Interviewer: The target is the ribonuclease P protein component from Phycisphaerales: MNPSPGTPPESEPRRPTYRPKHRLIHNAEFSAVYSAKLKKPAGPIVVFALPNALGHPRLGLSVGRRVGNAVKRNAIKRRLRDAFRLIAADWPAGQTGLDLVIVVRPHDTRPASAYMGLMESAIGRIQATIDKQRQDAGP

The starting binder is a nanobody, numbered sequentially along its chain: QVQLVESGGALVQPGGSLRLSCAASGFTVSSNWMRWYRQAPGKEREWVAGMLPRRGSTSYEDSVKGRFTISRDDARNTVYLQMNSLKPEDTAVYYCNVSRRRLYWGQGTQVTVSS

The two are predicted to dock like this:
């Protein structure tokens, strides 16, 4: 029995495009986000949010069977995760973290860049709502 | 400390153009997620356009895509919103925004699109 040196057992080449610390996995996490009653639609998606204390965003996806077959749903999930990874990588230091659940409505699959615009649109409006609640410094 | 000062708001006719400026001090615009928002009377403040730090990737609200362009001048530490083909529904107070330890907003600049 001679395992290859320096090759760990978890060498699957097509792992998810975002790190586990940025994922919502458990039903309780999704429920907490939905219960915050903070949501904004953006075209075919609705983004639910809950401020967190992590200083970075986390993502959960809800892509129901009415959106399409498994191939279509997985393509949409991949493109949403790709867009989210860029948003998370550039999350500004000191900005409040958000737990996000994206609920996807039936639509024709769009490029990842279109989903990025939709996500930023919804997140921006969510942050404006949070800002009003915080009443932070202004003019 | 942190300040954002918007300027360039005006009364224009439909189809006109304006360029808004957001002069920033107390931080570097290229290292922060810079955003433009607007608020029409009786409505929620809505996101209009954003620019990611470093790479400067841009994105836009659907209703302004193709008409508005966000940009920045790193040497002047200033963010711009070029607004073309203005419509009456673009009438709002426009704010620039940065999130650091806390959220900072400028005072806003009024854009009115009317005949």
């Amino acid at each position: 029995m001679n395992p290859s040196p320096g090759t760990p057992p978890e060498s699957e080449p097509r792992r998810p495009t975002y790190r586990p610390k940025h994922r919502l996995i458990h039903n309780a996490e999704f429920s907490a986000v939905y219960s915050a009653k903070l949501k904004k639609p953006a075209g075919p998606i609705v983004v639910f949010a809950l401020p967190n204390a992590l200083g970075h965003p986390r993502l959960g996806l809800s892509v129901g069977r009415r959106v399409g077959n498994a191939v279509k749903r997985n393509a949409i999930k991949r493109r949403l995760r790709d867009a989210f990874r860029l948003i998370a990588a550039d999350w500004p230091a000191g900005q409040t973290g958000l737990d996000l659940v994206i609920v996807v409505r039936p639509h024709d699959t769009r490029p990842a860049s279109a989903y990025m615009g939709l996500m930023e649109s919804a997140i921006g409006r969510i942050q404006a709502t949070i800002d009003k609640q915080r009443q932070d410094a202004g003019p | 400390q942190v300040q954002l000062v918007e300027s360039g708001g005006a009364l224009v006719q439909p189809g006109g153009s304006l360029r808004l400026s957001c002069a920033a001090s107390g931080f570097t615009v290229s290292s922060n997620w810079m955003r433009w928002y607007r608020q029409a009377p009786g409505k929620e403040r809505e996101w209009v356009a954003g620019m990611l730090p470093r790479r400067g990737s841009t994105s836009y609200e659907d209703s302004v895509k193709g008409r508005f362009t966000i940009s920045r001048d790193d040497a002047r530490n200033t963010v711009y919103l070029q607004m073309n083909s203005l419509k009456p529904e673009d009438t709002a107070v426009y704010y620039c925004n940065v999130s650091r330890r806390r959220l900072y907003w400028g005072q806003g600049t009024q854009v009115t699109v009317s005949s």

Where do they meet?

Designer: Mainly along the target's helix from Met116 to Arg134, plus Ile87, Asp90 and the loop through Gln95. All structures and outcomes here are computed predictions, unchecked by experiment. Each trial is compared with the incumbent, the best design so far.

Interviewer: What's the verdict on R102T?

Designer: Neutral, with predicted binding about unchanged. Arg102 in the binder's CDR3 touches the target's Ala137, probably a dispensable contact, though the threonine variant's placement is uncertain. The starting design stays.

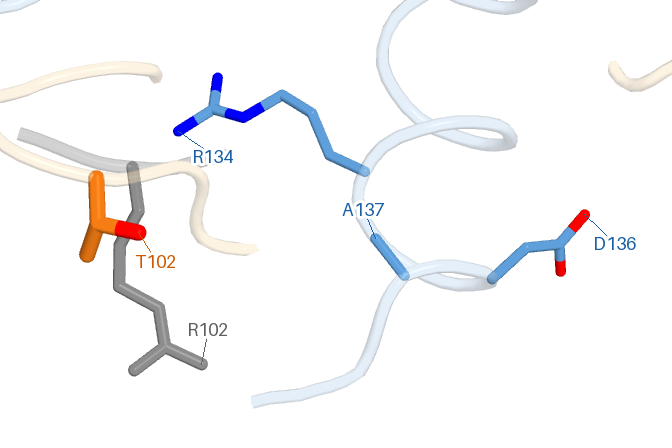
R102T near the target's Arg134, Asp136 and Ala137, with the old side chain gray, the new one orange and target residues blue. The close-ups each come from a single predicted structure, whose polar contacts are dashed; the text goes by what most predictions agree on, which may be fewer bonds.

Interviewer: Does W33L improve binding?

Designer: No, predicted binding worsens. Trp33 in CDR1 lies against the target's Ile87, Trp91, Pro92 and Glu120. Leucine gives no reliable pose and is probably too small to cover that patch.

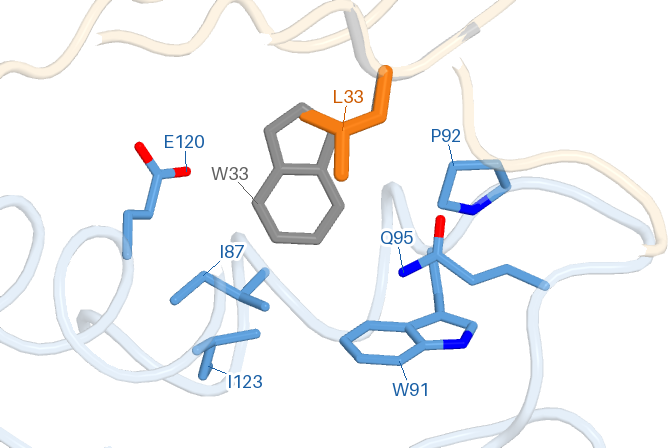
W33L, overlaid on the earlier pose, near the target's Ile87, Trp91 and Pro92.

Interviewer: Does N97P leave affinity intact?

Designer: Yes, predicted affinity holds. Asn97 in CDR3 only grazes the target's Asp131, and proline makes no lasting contact, so little seems at stake. It isn't adopted.

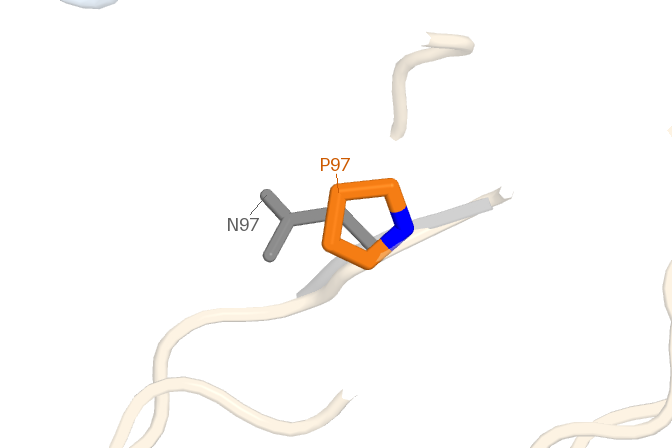
N97P, with the old binder overlaid on the new pose and no target residue close enough to draw.

Interviewer: Is S99R bad news?

Designer: Yes, binding is predicted to weaken. Ser99 in CDR3 hydrogen-bonds to the target's Gln95. Arginine's length or charge may not suit that spot, but its pose is too uncertain to tell.

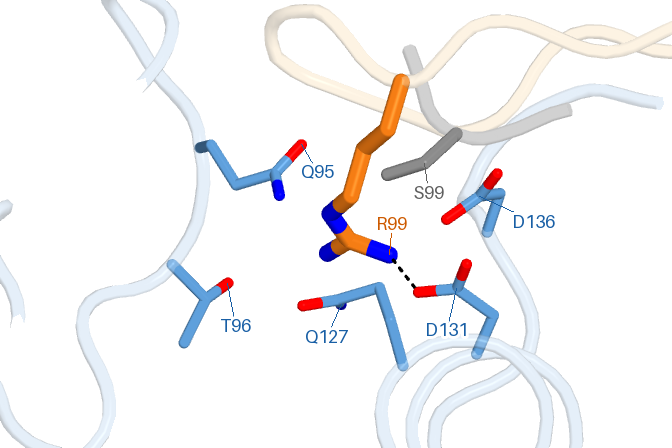
S99R near the target's Gln95, Thr96 and Asp131.

Interviewer: What's the verdict on W33K/S59N/R102M?

Designer: Unfavourable, with weaker predicted binding. The replacements alter Trp33's patch, the hydrogen bond from CDR2's Ser59 to the target's Glu120, and Arg102's contact with the target's Ala137. No dependable pose emerges, and this trial can't apportion blame.

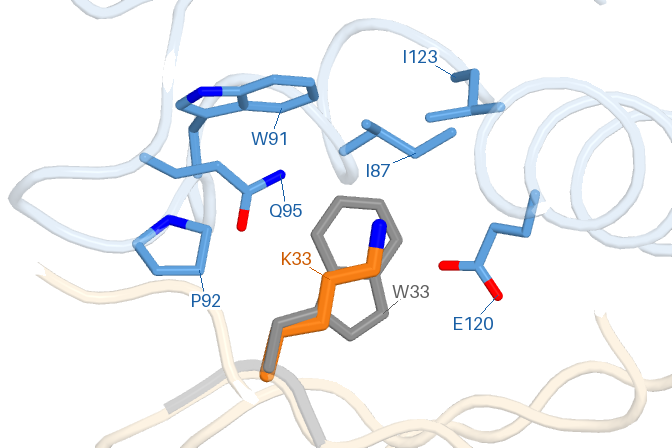
W33K, overlaid on the earlier pose, near the target's Ile87, Trp91 and Glu120.

Interviewer: Does L103R improve binding?

Designer: No, the prediction is worse. Leu103 in CDR3 rests against the target's Asp131 and Arg134. Arginine could pair with the aspartate, but might be repelled by Arg134. The model can't place this variant convincingly.

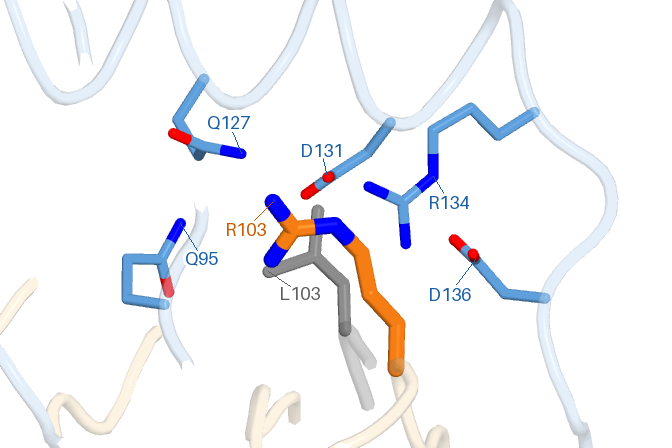
L103R near the target's Asp131 and Arg134.

Interviewer: Does W33K alone leave affinity intact?

Designer: No, predicted affinity drops, with no settled pose. So this replacement is harmful even without its earlier companions. A flexible, charged chain presumably covers the target's Ile87, Trp91 and Pro92 poorly.

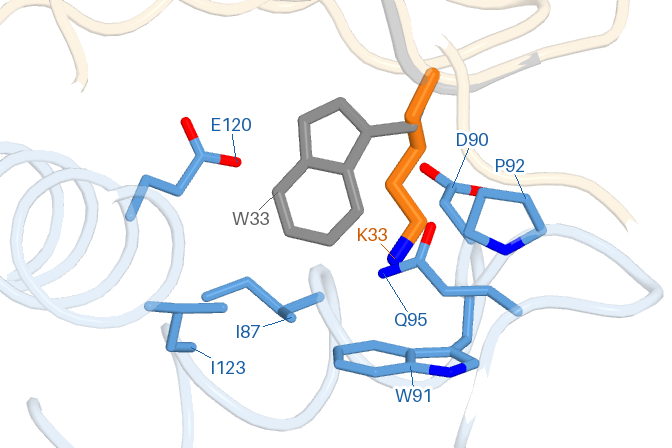
W33K alone, overlaid on the earlier pose, near the target's Ile87, Trp91 and Pro92.

Interviewer: Is W33Y bad news?

Designer: Yes, predicted binding falls and the pose is doubtful. Tyrosine is aromatic too, so taken with leucine and lysine, it suggests this patch needs tryptophan's broad double ring.

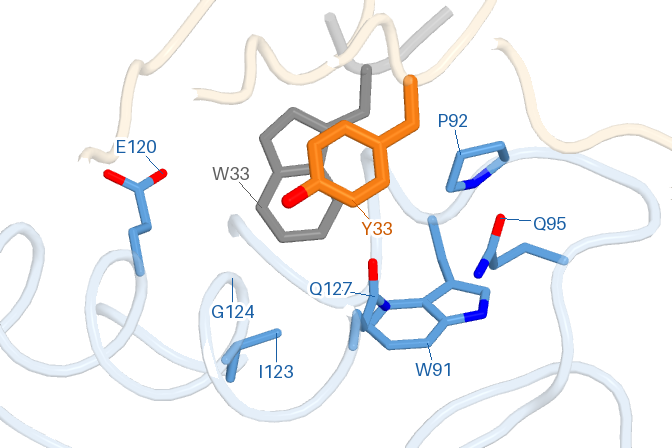
W33Y near the target's Trp91, Pro92 and Ile123.

Interviewer: What's the verdict on L52F/S99Q/R100L?

Designer: Favourable: predicted binding improves, making this the incumbent. In CDR2, Leu52 touches the target's Met116, whereas Phe52 meets Ile87, Glu120 and Ile123. Gln99 keeps serine's hydrogen bond to the target's Gln95 and adds others to Thr96 and Arg134, plausibly because its neutral amide reaches further. Leu100 loses Arg100's backbone bond to Gln95 and only brushes that loop.

The pose also shifts. The binder's Tyr37 gains a hydrogen bond to the target's Asp131, while Trp33 leaves the target's Pro92 and Arg55 loses its salt bridge to Asp90. No single replacement can claim the gain.

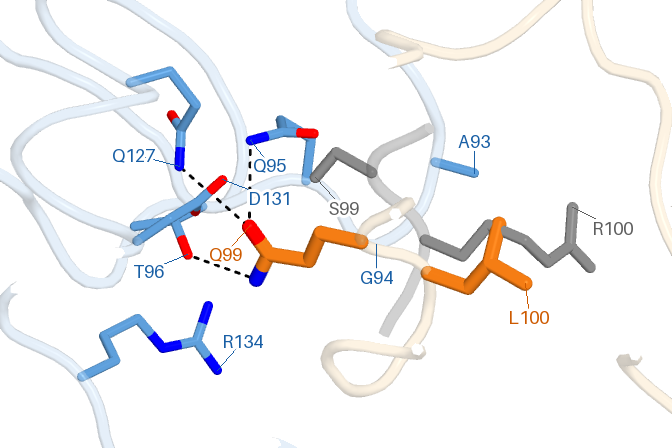
S99Q/R100L near the target's Gly94, Gln95, Thr96 and Arg134.

Interviewer: Does W33V/T58L/R102D improve binding?

Designer: No, predicted binding is far worse, with no trustworthy pose. In the incumbent, Trp33 covers the target's Trp91, Gln95, Ile123 and Gln127, CDR2's Thr58 skims Ser121, and Arg102 has no stable partner. Earlier trials make the lost tryptophan the likeliest cause, though it isn't isolated here.

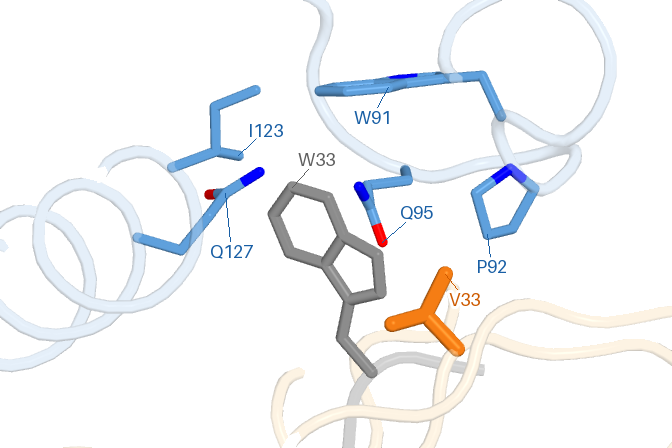
W33V near the target's Trp91, Gln95, Ile123 and Gln127.

Interviewer: Does R54K leave affinity intact?

Designer: Yes, predicted affinity is about the same. Arg54 in CDR2 forms a salt bridge with the target's Asp90. Lysine keeps the contact without the bridge, which therefore seems expendable. The incumbent stays.

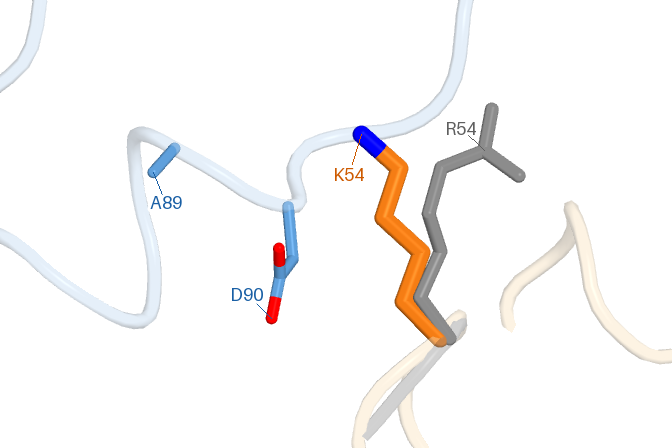
R54K near the target's Ala89 and Asp90, with the old binder overlaid on the new pose.

Interviewer: Is F52A bad news?

Designer: No, it's very good news: predicted binding improves greatly, and this becomes the incumbent. Of phenylalanine's partners on the target, Ile87, Glu120 and Ile123, alanine keeps only Glu120. But the binder's Trp33 regains the target's Pro92, Arg35 hydrogen-bonds to Gln127, and Ser59 meets Ser121, although Gln99 loses its bond to Arg134. Removing bulk probably lets the neighbouring residues settle better.

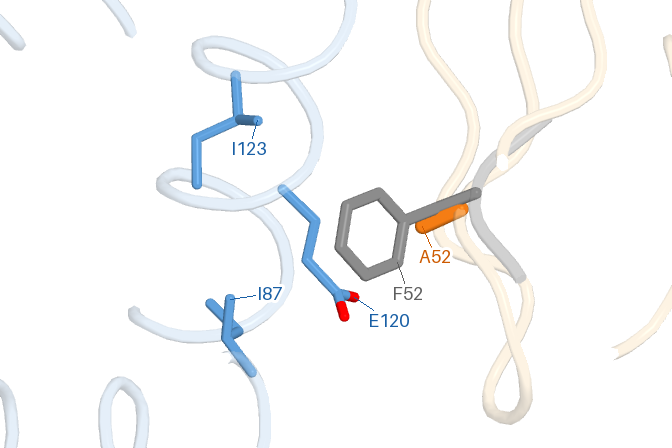
F52A near the target's Ile87, Glu120 and Ile123.

Interviewer: What's the verdict on R101G?

Designer: Favourable, with stronger predicted binding, so it's carried forward. Arg101 in CDR3 hardly reaches the target's Gly94, whereas glycine makes a backbone-to-backbone hydrogen bond with it. The binder's Arg35 also gains a bond to the target's Gln95. Glycine's flexibility may let the two loops draw together.

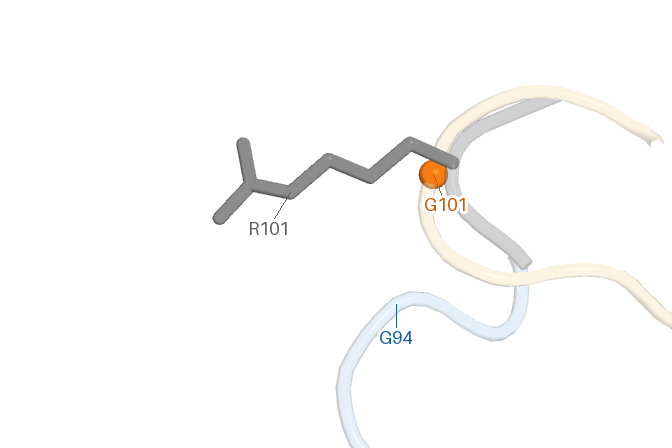
R101G beside the target's Gly94.

Interviewer: Does R55F/S57P/T58N improve binding?

Designer: No, it's predicted to be much worse, with no credible pose. In the incumbent's CDR2, Arg55 forms salt bridges with the target's Asp90 and Glu120 and touches Met116, Ser57 hydrogen-bonds to Glu120, and Thr58 grazes Ser121. Phenylalanine and proline can't supply those polar bonds, a plausible cause, though the three effects can't be separated.

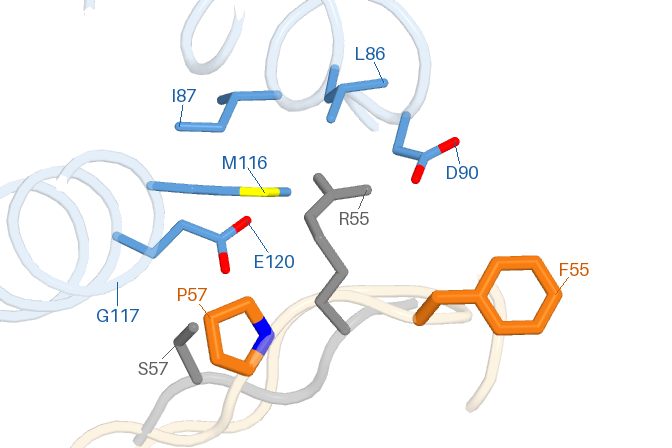
R55F/S57P near the target's Asp90, Met116 and Glu120.

Interviewer: Does S57D leave affinity intact?

Designer: No, predicted affinity drops sharply, and the pose is unresolved. Serine's hydroxyl bonds to the target's Glu120. Aspartate would put a negative charge there instead, probably repelling it.

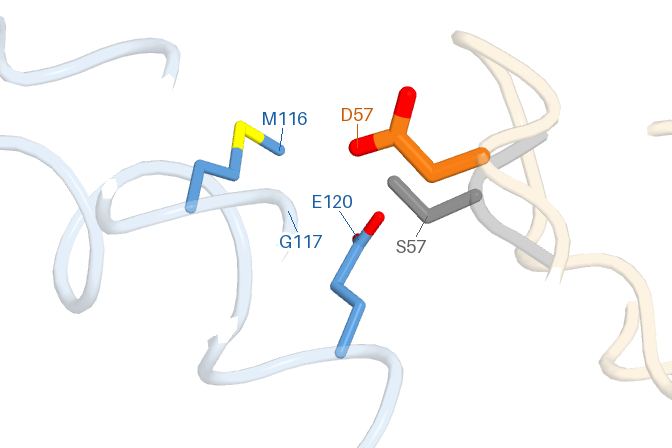
S57D near the target's Met116, Gly117 and Glu120.

Interviewer: Which design comes out best?

Designer: The one carrying L52A/S99Q/R100L/R101G relative to the start. It's predicted to bind far better, with a confidently modelled interface: QVQLVESGGALVQPGGSLRLSCAASGFTVSSNWMRWYRQAPGKEREWVAGMAPRRGSTSYEDSVKGRFTISRDDARNTVYLQMNSLKPEDTAVYYCNVQLGRLYWGQGTQVTVSS

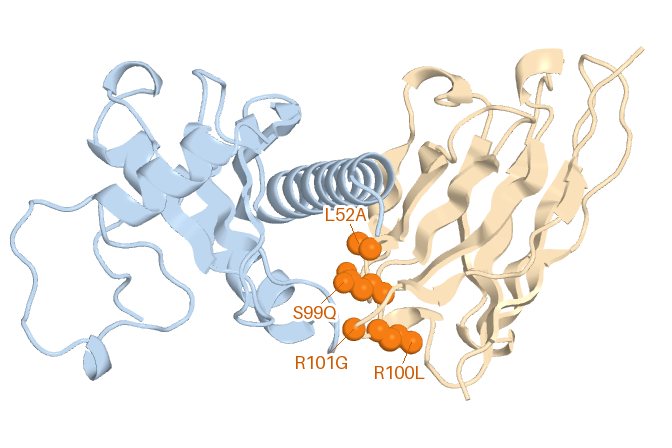
The final complex, with the target pale blue, the binder pale orange and side chains that differ from the start as orange spheres.

Interviewer: What does this target want from a binder?

Designer: The predictions favour tryptophan at binder position 33, spanning the target's Pro92, Gln95, Ile123, Gly124 and Gln127, and small alanine over phenylalanine at 52. The target's acidic Asp90 and Glu120 appear to suit a positive side chain at 55 and a small hydrogen-bond donor at 57.

Along the target's Gly94 to Thr96 loop, they favour glycine at binder position 101 for a backbone bond. Glutamine at 99 fits there too, though it is never tested alone. Leucine at 103 rests against the target's Asp131, while the binder's Arg35 and Tyr37, both untested, supply hydrogen bonds to Gln95, Gln127 and Asp131.

The predictions argue against smaller side chains at binder position 33, arginine at 99 or 103, and especially negative charge at 57, facing the target's Glu120.